Biochemist: The surface this antibody Fv covers is an arginine-rich patch of strands and loops, with an exposed phenylalanine, on the doublecortin domain of mouse doublecortin domain-containing protein 2C. Numbering runs sequentially along each chain, with no antibody scheme.

The target is: KTILVYRNGDQFYVGRKFVFSRRRVANFEALLEQLTEQVEVPFGVRRLYTPTRGHPVLGLDALQTGGKYVAAGRERFKKLDYI

The starting design is: VH: EVQLVESGGGLVQPGGSLRLSCAASGFTISDYEMNWVRQAPGKGLEWVGEISSRARSSTTHYAESVKGRFTISRDDSKNSLYLQMNSLKTEDTAVYYCARDTFDETGNTSIYEPLDPWGQGTTVTVSS VL: DIVMTQTPLSLSVTPGQPASISCKSSQSLEFYNIDGYVNWVLQKPGQSPQRLIYENSLRSSGVPDRFSGSGSGTDFTLKISRVEAEDVGVYYCMQGLGEVTFGQGTKLEIK

Modelled complex:
Amino acid sequence: KTILVYRNGDQFYVGRKFVFSRRRVANFEALLEQLTEQVEVPFGVRRLYTPTRGHPVLGLDALQTGGKYVAAGRERFKKLDYI
Amino acid sequence: EVQLVESGGGLVQPGGSLRLSCAASGFTISDYEMNWVRQAPGKGLEWVGEISSRARSSTTHYAESVKGRFTISRDDSKNSLYLQMNSLKTEDTAVYYCARDTFDETGNTSIYEPLDPWGQGTTVTVSS
Amino acid sequence: DIVMTQTPLSLSVTPGQPASISCKSSQSLEFYNIDGYVNWVLQKPGQSPQRLIYENSLRSSGVPDRFSGSGSGTDFTLKISRVEAEDVGVYYCMQGLGEVTFGQGTKLEIK
């Protein structure tokens, strides 16, 4: 799967392309750890959201190829024009 | 009415174990991130660890001082949070509180209210 | 870990007078368009802690308007415009940007 990941609160952050497979990423936490290595979120990526309405993305099954998501730490989703 | 009630505290010798419980009422505990915080006699508050909501895979994190010795778990059928404490040390002597983090799992509210409510606390004494 | 440093550690106030408690973080608690990671907690004598202020400045339900929180970046302040006898206890700041850490506490007493 390929997704684009934005940074919560930063409307000027260029979306980062992230490529993963379910076989190599065992669970959602493993995905967040890999995102932490690539997305510059203070204290690491703890949460993912949908970019427009800010719905929580809670598992690997919710991710779609070509999907766009907002990465956050422990903070709330900030509604911005990320795309 | 939202309430948290801790139990299971007591006197234990160094190297011993205890299991603390935190019973939740008025809300579904698995929908929230939950925390343990402790307070040594005459001292300030110290965060012990957390467990995320079931929807976020019940991920745990711990303060360095307890990592490898303490385990946080949740029993959704009993609406209860647990703290398993092993290899206890005298410096673990404290009142232990559980506290809820309110987090919007649906995106329908904008309010994040960390550490509300707190339980009444349960006392753990580690001494020989 | 983010260190939260409170000053003063002890405060003795005449009833009706204002009080101010400072909390400084070891690093900025604000980035981009996001802040609101500082809370204030009061522990009254013999009671469990209770949250007074969240998101830097919002009062919890039932907290009188004489309590106000402010600050950004590394500098945060809790103010009590007119101290009353019921305000005695230990006040803690805490941050939730990283793993939760608390300040050392400020004991408020009536003079």

How do they meet?

Structural biologist: Every structure and binding outcome here comes from computation, not experiment. I call binder residues heavy or light; all others are the target's. Heavy Glu33, heavy Glu50 and heavy Asp101 make salt bridges with the cluster of Arg46, Arg47 and Arg74, while light Glu55 pairs with Arg76. Light CDR1 covers Arg7 through Asp10, and light Leu97 rests on Phe43.

Biochemist: Tell me whether heavy Ala55Phe + light Tyr32Gly + light Asn33Tyr affects binding.

Structural biologist: It doesn't appear to in the prediction, so the starting design stays. Light Gly32 gives up the tyrosine's packing and hydrogen bond with Arg7, and heavy Phe55 only grazes Leu58. Light Tyr33 reaches Leu80, however, and the shifted pose adds heavy-chain hydrogen bonds, which may compensate.

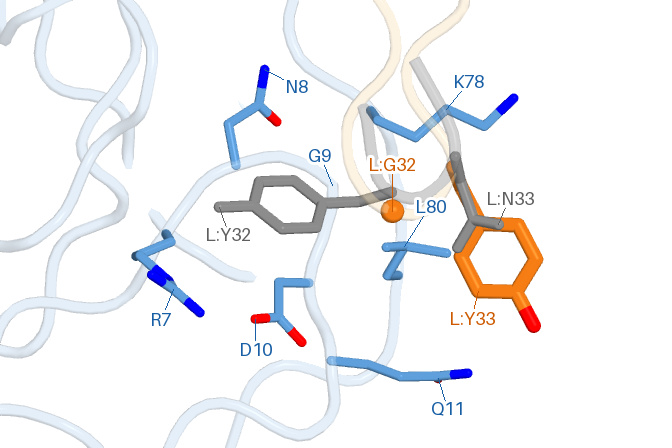
Light Asn33Tyr and light Tyr32Gly are shown near Arg7, Gly9, Lys78 and Leu80, with old side chains gray, new ones orange and target residues blue. Here and below, any dashes link polar atoms that lie close in one sampled model; the text follows the consensus of the predictions, so the two can differ.

Biochemist: Would heavy Thr109Tyr make binding worse or better?

Structural biologist: Neither, as modelled. This CDR3 threonine has no stable target contact, and the tyrosine variant cannot be placed reliably, so contacts explain little.

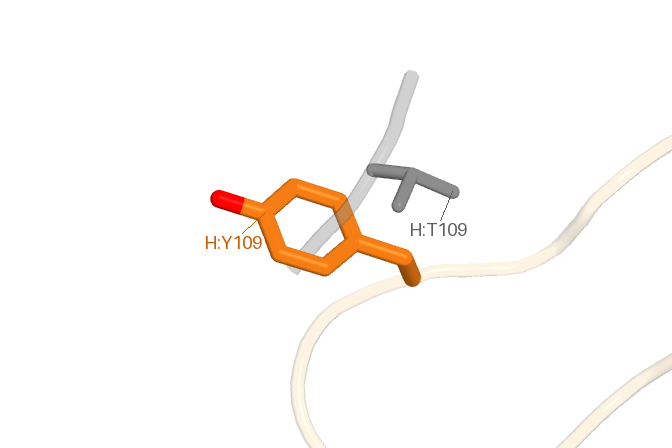
Heavy Thr109Tyr is shown with no target residue close enough to draw.

Biochemist: Does heavy Arg56Glu retain less affinity than the best design so far?

Structural biologist: No, predicted affinity is about the same. In heavy CDR2, a positive charge beside Arg47 gives way to salt bridges with Arg47 and Arg76. But the pose shifts, and lost packing elsewhere, on Glu29, Arg47 and Phe43, may cancel the benefit.

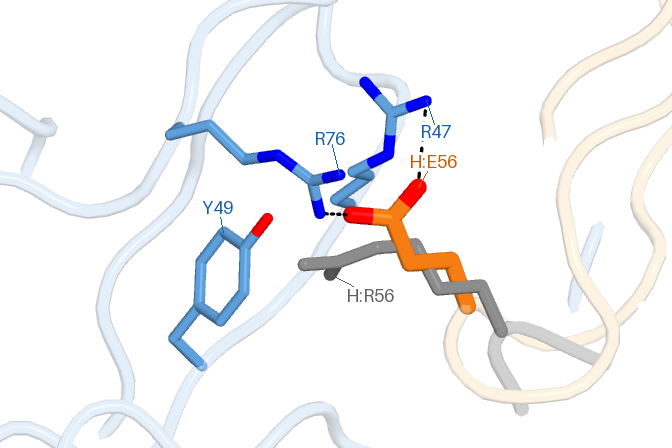
Heavy Arg56Glu is shown near Arg47, Tyr49 and Arg76, with the old binder overlaid on the new pose.

Biochemist: What is the expected outcome of heavy Ser110Trp + heavy Tyr112Glu + light Leu97Asp?

Structural biologist: Probably diminished binding, with no reliable pose predicted. Both original heavy residues brush Arg76, and light Leu97 lies against Phe43. A short carboxylate may suit that ring poorly, or the tryptophan may crowd the interface, but the effects cannot be separated.

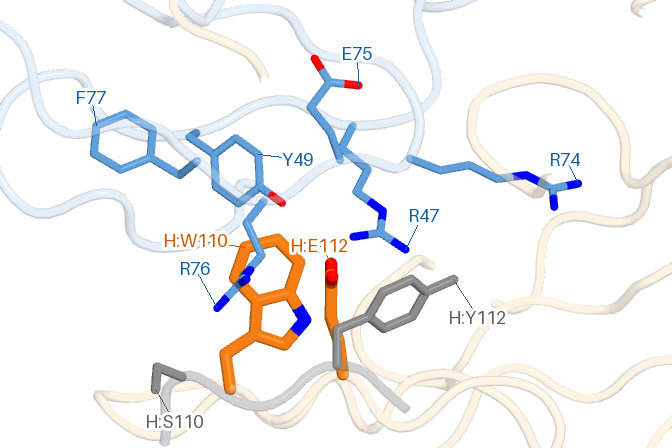
Heavy Ser110Trp and heavy Tyr112Glu are shown near Arg47, Arg74 and Arg76, with the old binder overlaid on the new pose.

Biochemist: Is the effect of heavy Phe103Trp + heavy Ile111Gly positive, negative or null?

Structural biologist: Essentially null, as computed. The larger ring keeps Arg47 and trades Tyr49 for Arg46 and Arg74, while heavy position 111 stays peripheral. Elsewhere, heavy Arg56 gains a salt bridge to Glu29 and heavy Glu33 loses one to Arg47, apparently an even exchange.

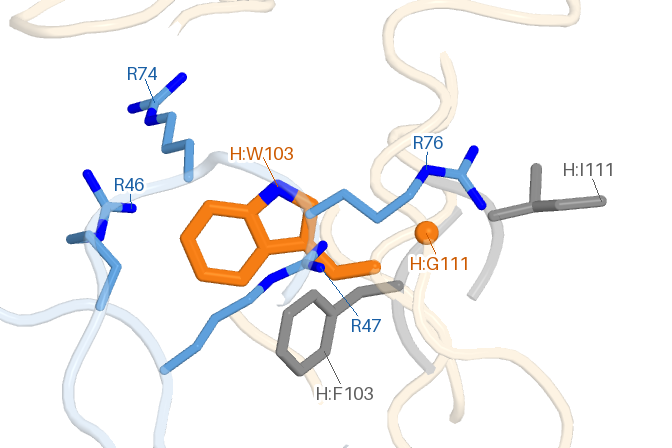
Heavy Phe103Trp and heavy Ile111Gly are shown near Arg46, Arg47, Arg74 and Arg76, with the old binder overlaid on the new pose.

Biochemist: After heavy Arg56Ala + heavy Ser110Asp + light Val100Trp, does the binder attach better?

Structural biologist: No, it is predicted to attach less well. Alanine would shorten the side chain lying against Arg47 and Leu58, while the other two positions originally just skim Arg76 and Arg74. Without a trustworthy new pose, the cause remains open.

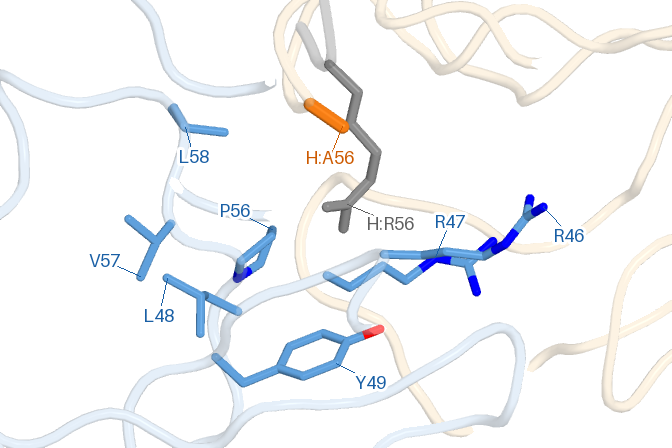
Heavy Arg56Ala is shown near Arg46, Arg47 and Leu58.

Biochemist: Tell me whether light Tyr32Ser affects binding.

Structural biologist: It seems to: predicted binding weakens. The tyrosine hydrogen-bonds to Arg7 and lies across Arg7, Gly9 and Asp10. Serine probably cannot cover that surface, though no dependable pose emerges.

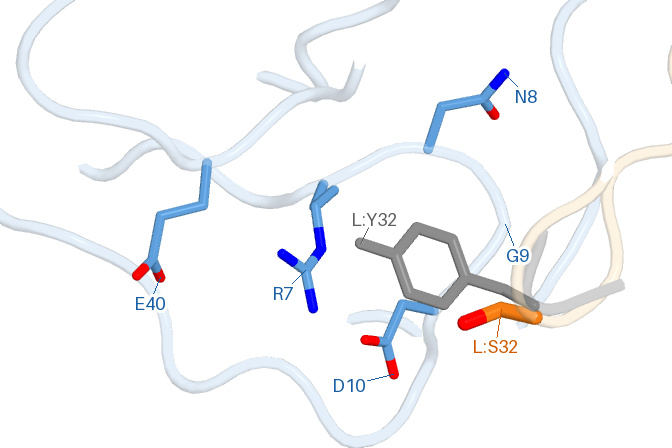
Light Tyr32Ser is shown near Arg7, Gly9, Asp10 and Glu40.

Biochemist: Hypothetically, would light Tyr32Asn be worse or better?

Structural biologist: Worse, by prediction, and again the pose is uncertain. Asparagine can hydrogen-bond, so the missing ring may be what matters. Glycine is tolerated here, but alongside two other substitutions and a shifted pose that may cover the loss.

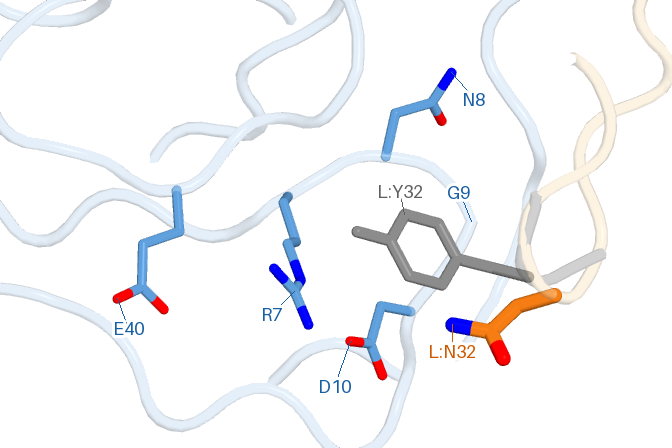
Light Tyr32Asn is shown near Arg7, Gly9, Asp10 and Glu40.

Biochemist: Does the light Leu97Glu variant retain less affinity?

Structural biologist: No, it retains about the same computed affinity. Glutamate still lies against Phe43, plausibly through its methylenes, but brings its charge near Glu75. Light Tyr37 loses its hydrogen bond to Glu75, which new heavy-chain contacts may offset.

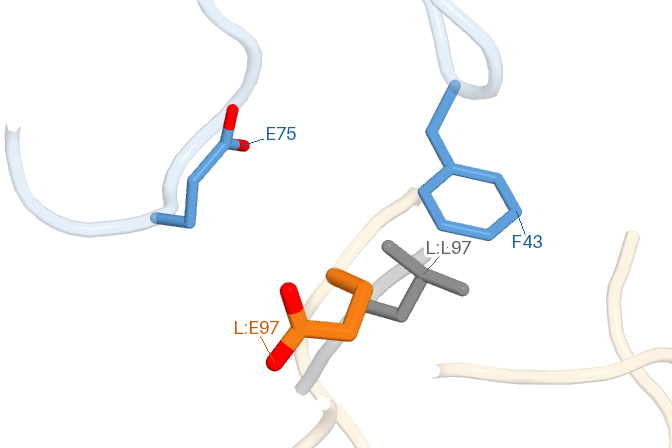
Light Leu97Glu is shown near Phe43 and Glu75.

Biochemist: What should I expect from heavy Thr106Phe?

Structural biologist: Binding is expected to stay much the same. Neither side chain holds a lasting target contact, so the added ring seems to have nothing to grip. Contacts elsewhere are both gained and lost.

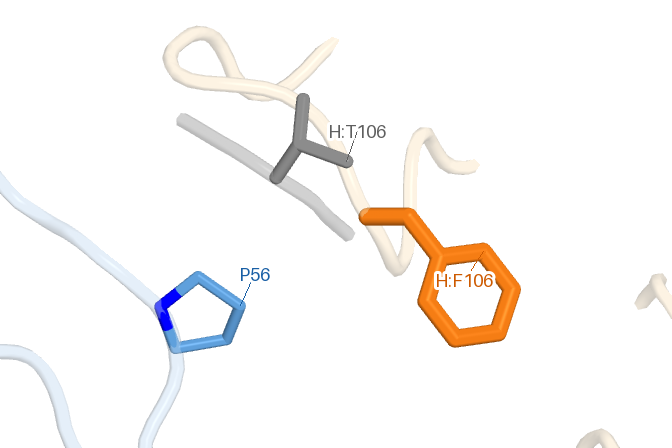
Heavy Thr106Phe is shown near Pro56.

Biochemist: Is the effect of light Leu97Val + light Val100Glu positive, negative or null?

Structural biologist: About null in the prediction. Light Val97 preserves the packing on Phe43, and light Glu100 turns a marginal contact with Arg74 into a salt bridge. Possibly balancing that, heavy Glu33 loses its bridge to Arg47 and light Tyr32 its hydrogen bond to Arg7.

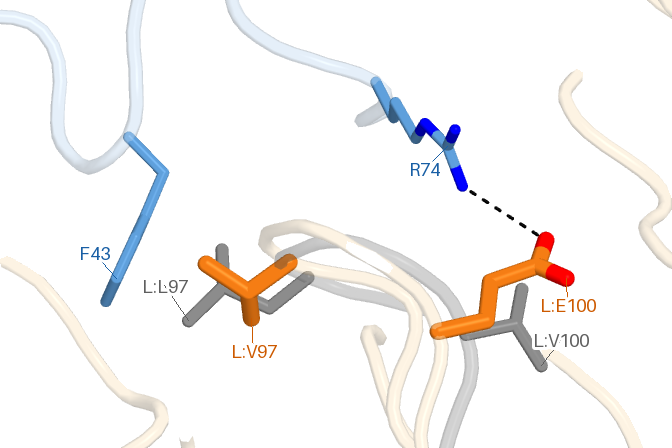
Light Leu97Val and light Val100Glu are shown near Phe43 and Arg74.

Biochemist: Does the binder attach better after heavy Glu50Phe + heavy Phe103Glu + heavy Thr106Leu?

Structural biologist: No, about as before, as modelled. Heavy Phe50 replaces salt bridges to Arg46 and Arg74 with packing on Arg74, and heavy Glu103 loses the ring's contacts with Arg47 and Tyr49. In the shifted pose, heavy Leu106 reaches Pro56 and Leu58, perhaps making up some of the difference.

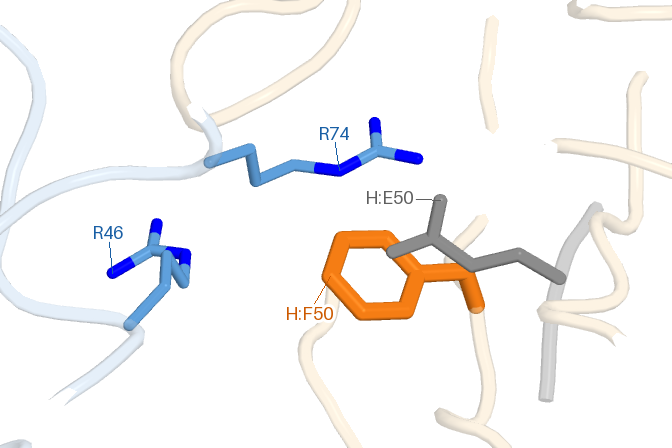
Heavy Glu50Phe is shown near Arg46 and Arg74.

Biochemist: Tell me whether light Ile34Thr + light Glu55Trp affects binding.

Structural biologist: Predicted binding doesn't appear to change. Light Thr34 keeps Asn8 and Glu75 but lets go of Gly9. Light Trp55 lies against Arg76 in place of the salt bridge; aromatic rings can pair well with arginine, which may explain the tolerance.

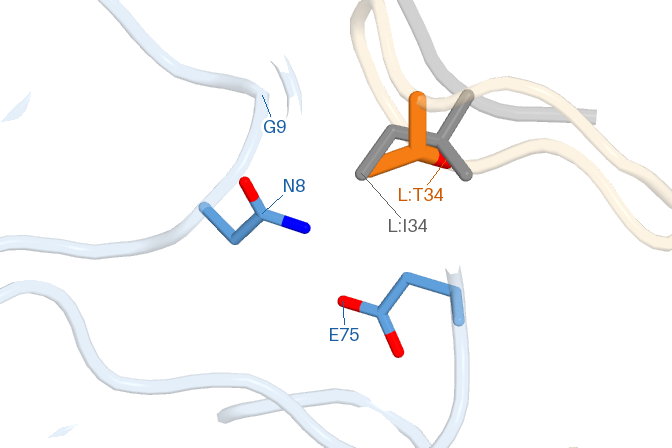
Light Ile34Thr is shown near Asn8, Gly9 and Glu75.

Biochemist: Would heavy Ser52Arg + heavy Ile111Glu + heavy Tyr112Phe make binding worse or better?

Structural biologist: Slightly better by prediction, making this the best design so far. Unlike the serine, heavy Arg52 reaches the target, bridging to Glu29 and lying against Arg46 despite their like charges. Heavy Phe112 settles on Arg76, which the tyrosine only brushes, while heavy Glu111 has no stable contact. The added reach and packing may help, but no single substitution can take the credit.

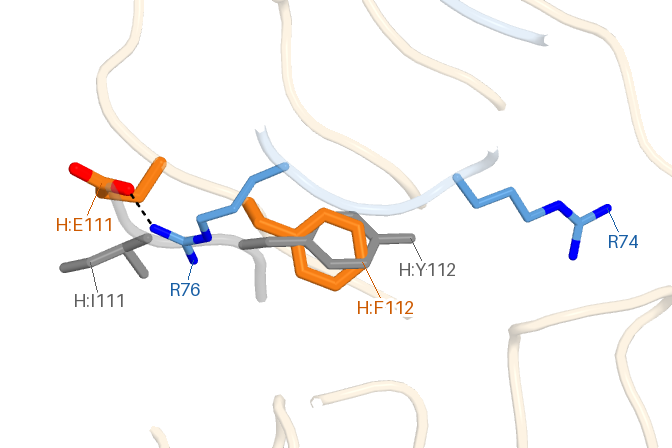
Heavy Tyr112Phe and heavy Ile111Glu are shown near Arg74 and Arg76.

Biochemist: With light Asn33Ser added, does that design retain less affinity?

Structural biologist: No, it is predicted to hold more, and the serine is carried forward. It keeps the asparagine's backbone hydrogen bonds with Gly9 and Lys78 and adds another bond to the Gly9 backbone, suggesting that a short hydroxyl fits this loop better. Heavy Asp104 also gains a salt bridge to Arg47, though light Tyr37 loses Glu75.

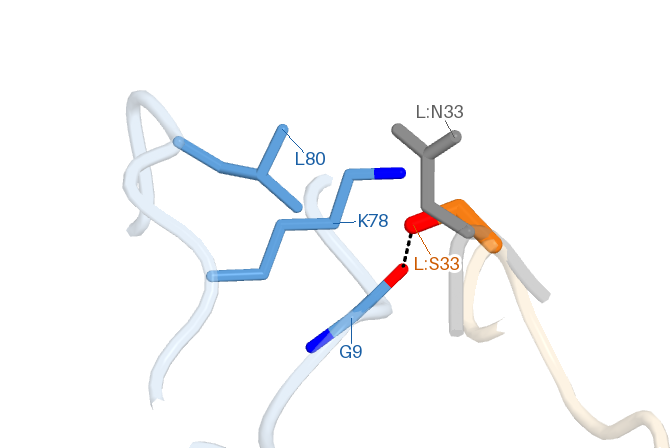
Light Asn33Ser is shown near Gly9, Lys78 and Leu80.

Biochemist: What is the expected outcome of heavy Arg56Gln + heavy Glu105Asp + light Leu58Asn?

Structural biologist: Probably unchanged binding, by prediction, so these are not kept. Heavy Gln56 removes a positive charge near Arg47 but gives up packing on target Leu58. Heavy position 105 stays marginal, and light position 58 has no stable contact either way. Heavy Phe103 regains packing as heavy Asp104 loses its salt bridge.

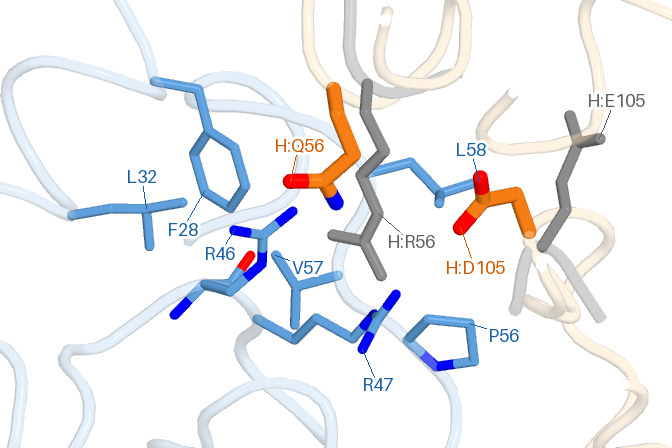
Heavy Arg56Gln and heavy Glu105Asp are shown near target Arg46, Arg47, Pro56 and Leu58.

Biochemist: Is the effect of heavy Arg56His + light Gly98Ala positive, negative or null?

Structural biologist: Positive, as computed, and both are kept. Heavy His56 touches the target only lightly and, being mostly neutral, may ease repulsion from Arg47. Where glycine makes only glancing contact, light Ala98 rests on Phe43 and hydrogen-bonds through its backbone to Arg74. Light Tyr37 regains Glu75, while heavy Glu33 loses its bridge to Arg74. Other variants replacing heavy Arg56 bring no gain, so charge removal alone seems insufficient, but neither substitution is isolated here.

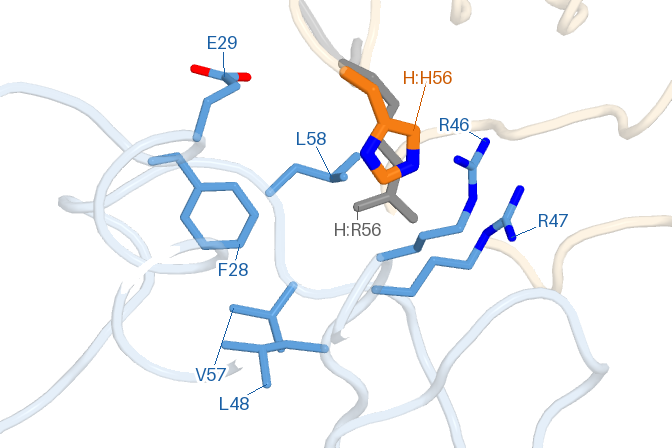
Heavy Arg56His is shown near Glu29, Arg46, Arg47 and Leu58.

Biochemist: Which design is best overall?

Structural biologist: The one carrying heavy Ser52Arg + heavy Arg56His + heavy Ile111Glu + heavy Tyr112Phe + light Asn33Ser + light Gly98Ala. Its predicted binding is far better than the starting design's, with moderate confidence in the modelled interface.

Its sequence is: VH: EVQLVESGGGLVQPGGSLRLSCAASGFTISDYEMNWVRQAPGKGLEWVGEIRSRAHSSTTHYAESVKGRFTISRDDSKNSLYLQMNSLKTEDTAVYYCARDTFDETGNTSEFEPLDPWGQGTTVTVSS VL: DIVMTQTPLSLSVTPGQPASISCKSSQSLEFYSIDGYVNWVLQKPGQSPQRLIYENSLRSSGVPDRFSGSGSGTDFTLKISRVEAEDVGVYYCMQGLAEVTFGQGTKLEIK

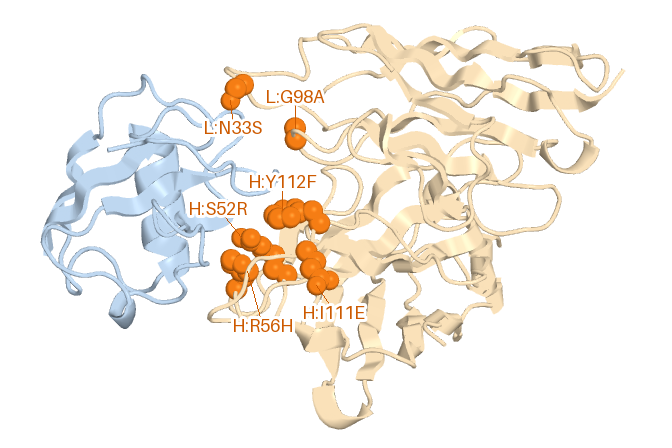
The whole final complex is shown with the target pale blue, the binder pale orange and side chains that differ from the start as orange spheres.

Biochemist: What does this target want from a binder?

Structural biologist: The predictions favor acidic side chains facing its arginines, combined with close packing. Heavy Glu33, heavy Glu50, heavy Asp104 and light Glu55 supply the salt bridges, although individual bridges can be traded and extra ones do not guarantee a gain. Heavy Arg52 on Arg46 and heavy Phe112 on Glu75 and Arg76 belong to a slightly favored combination.

On the light chain, they favor an aromatic ring at position 32 over target Arg7 to Asp10, and a small hydroxyl at position 33 beside Gly9 and Lys78, the only gain traced to a single substitution. Light Leu97 and light Ala98 give Phe43 a nonpolar surface, though glutamate or, in combination, valine is tolerated at light position 97.

They argue against small polar replacements for light Tyr32, and show no benefit from adding rings at heavy positions 106 and 109. Both combinations that alter heavy Ser110 lower predicted binding, so that position deserves caution, although its own role is unresolved.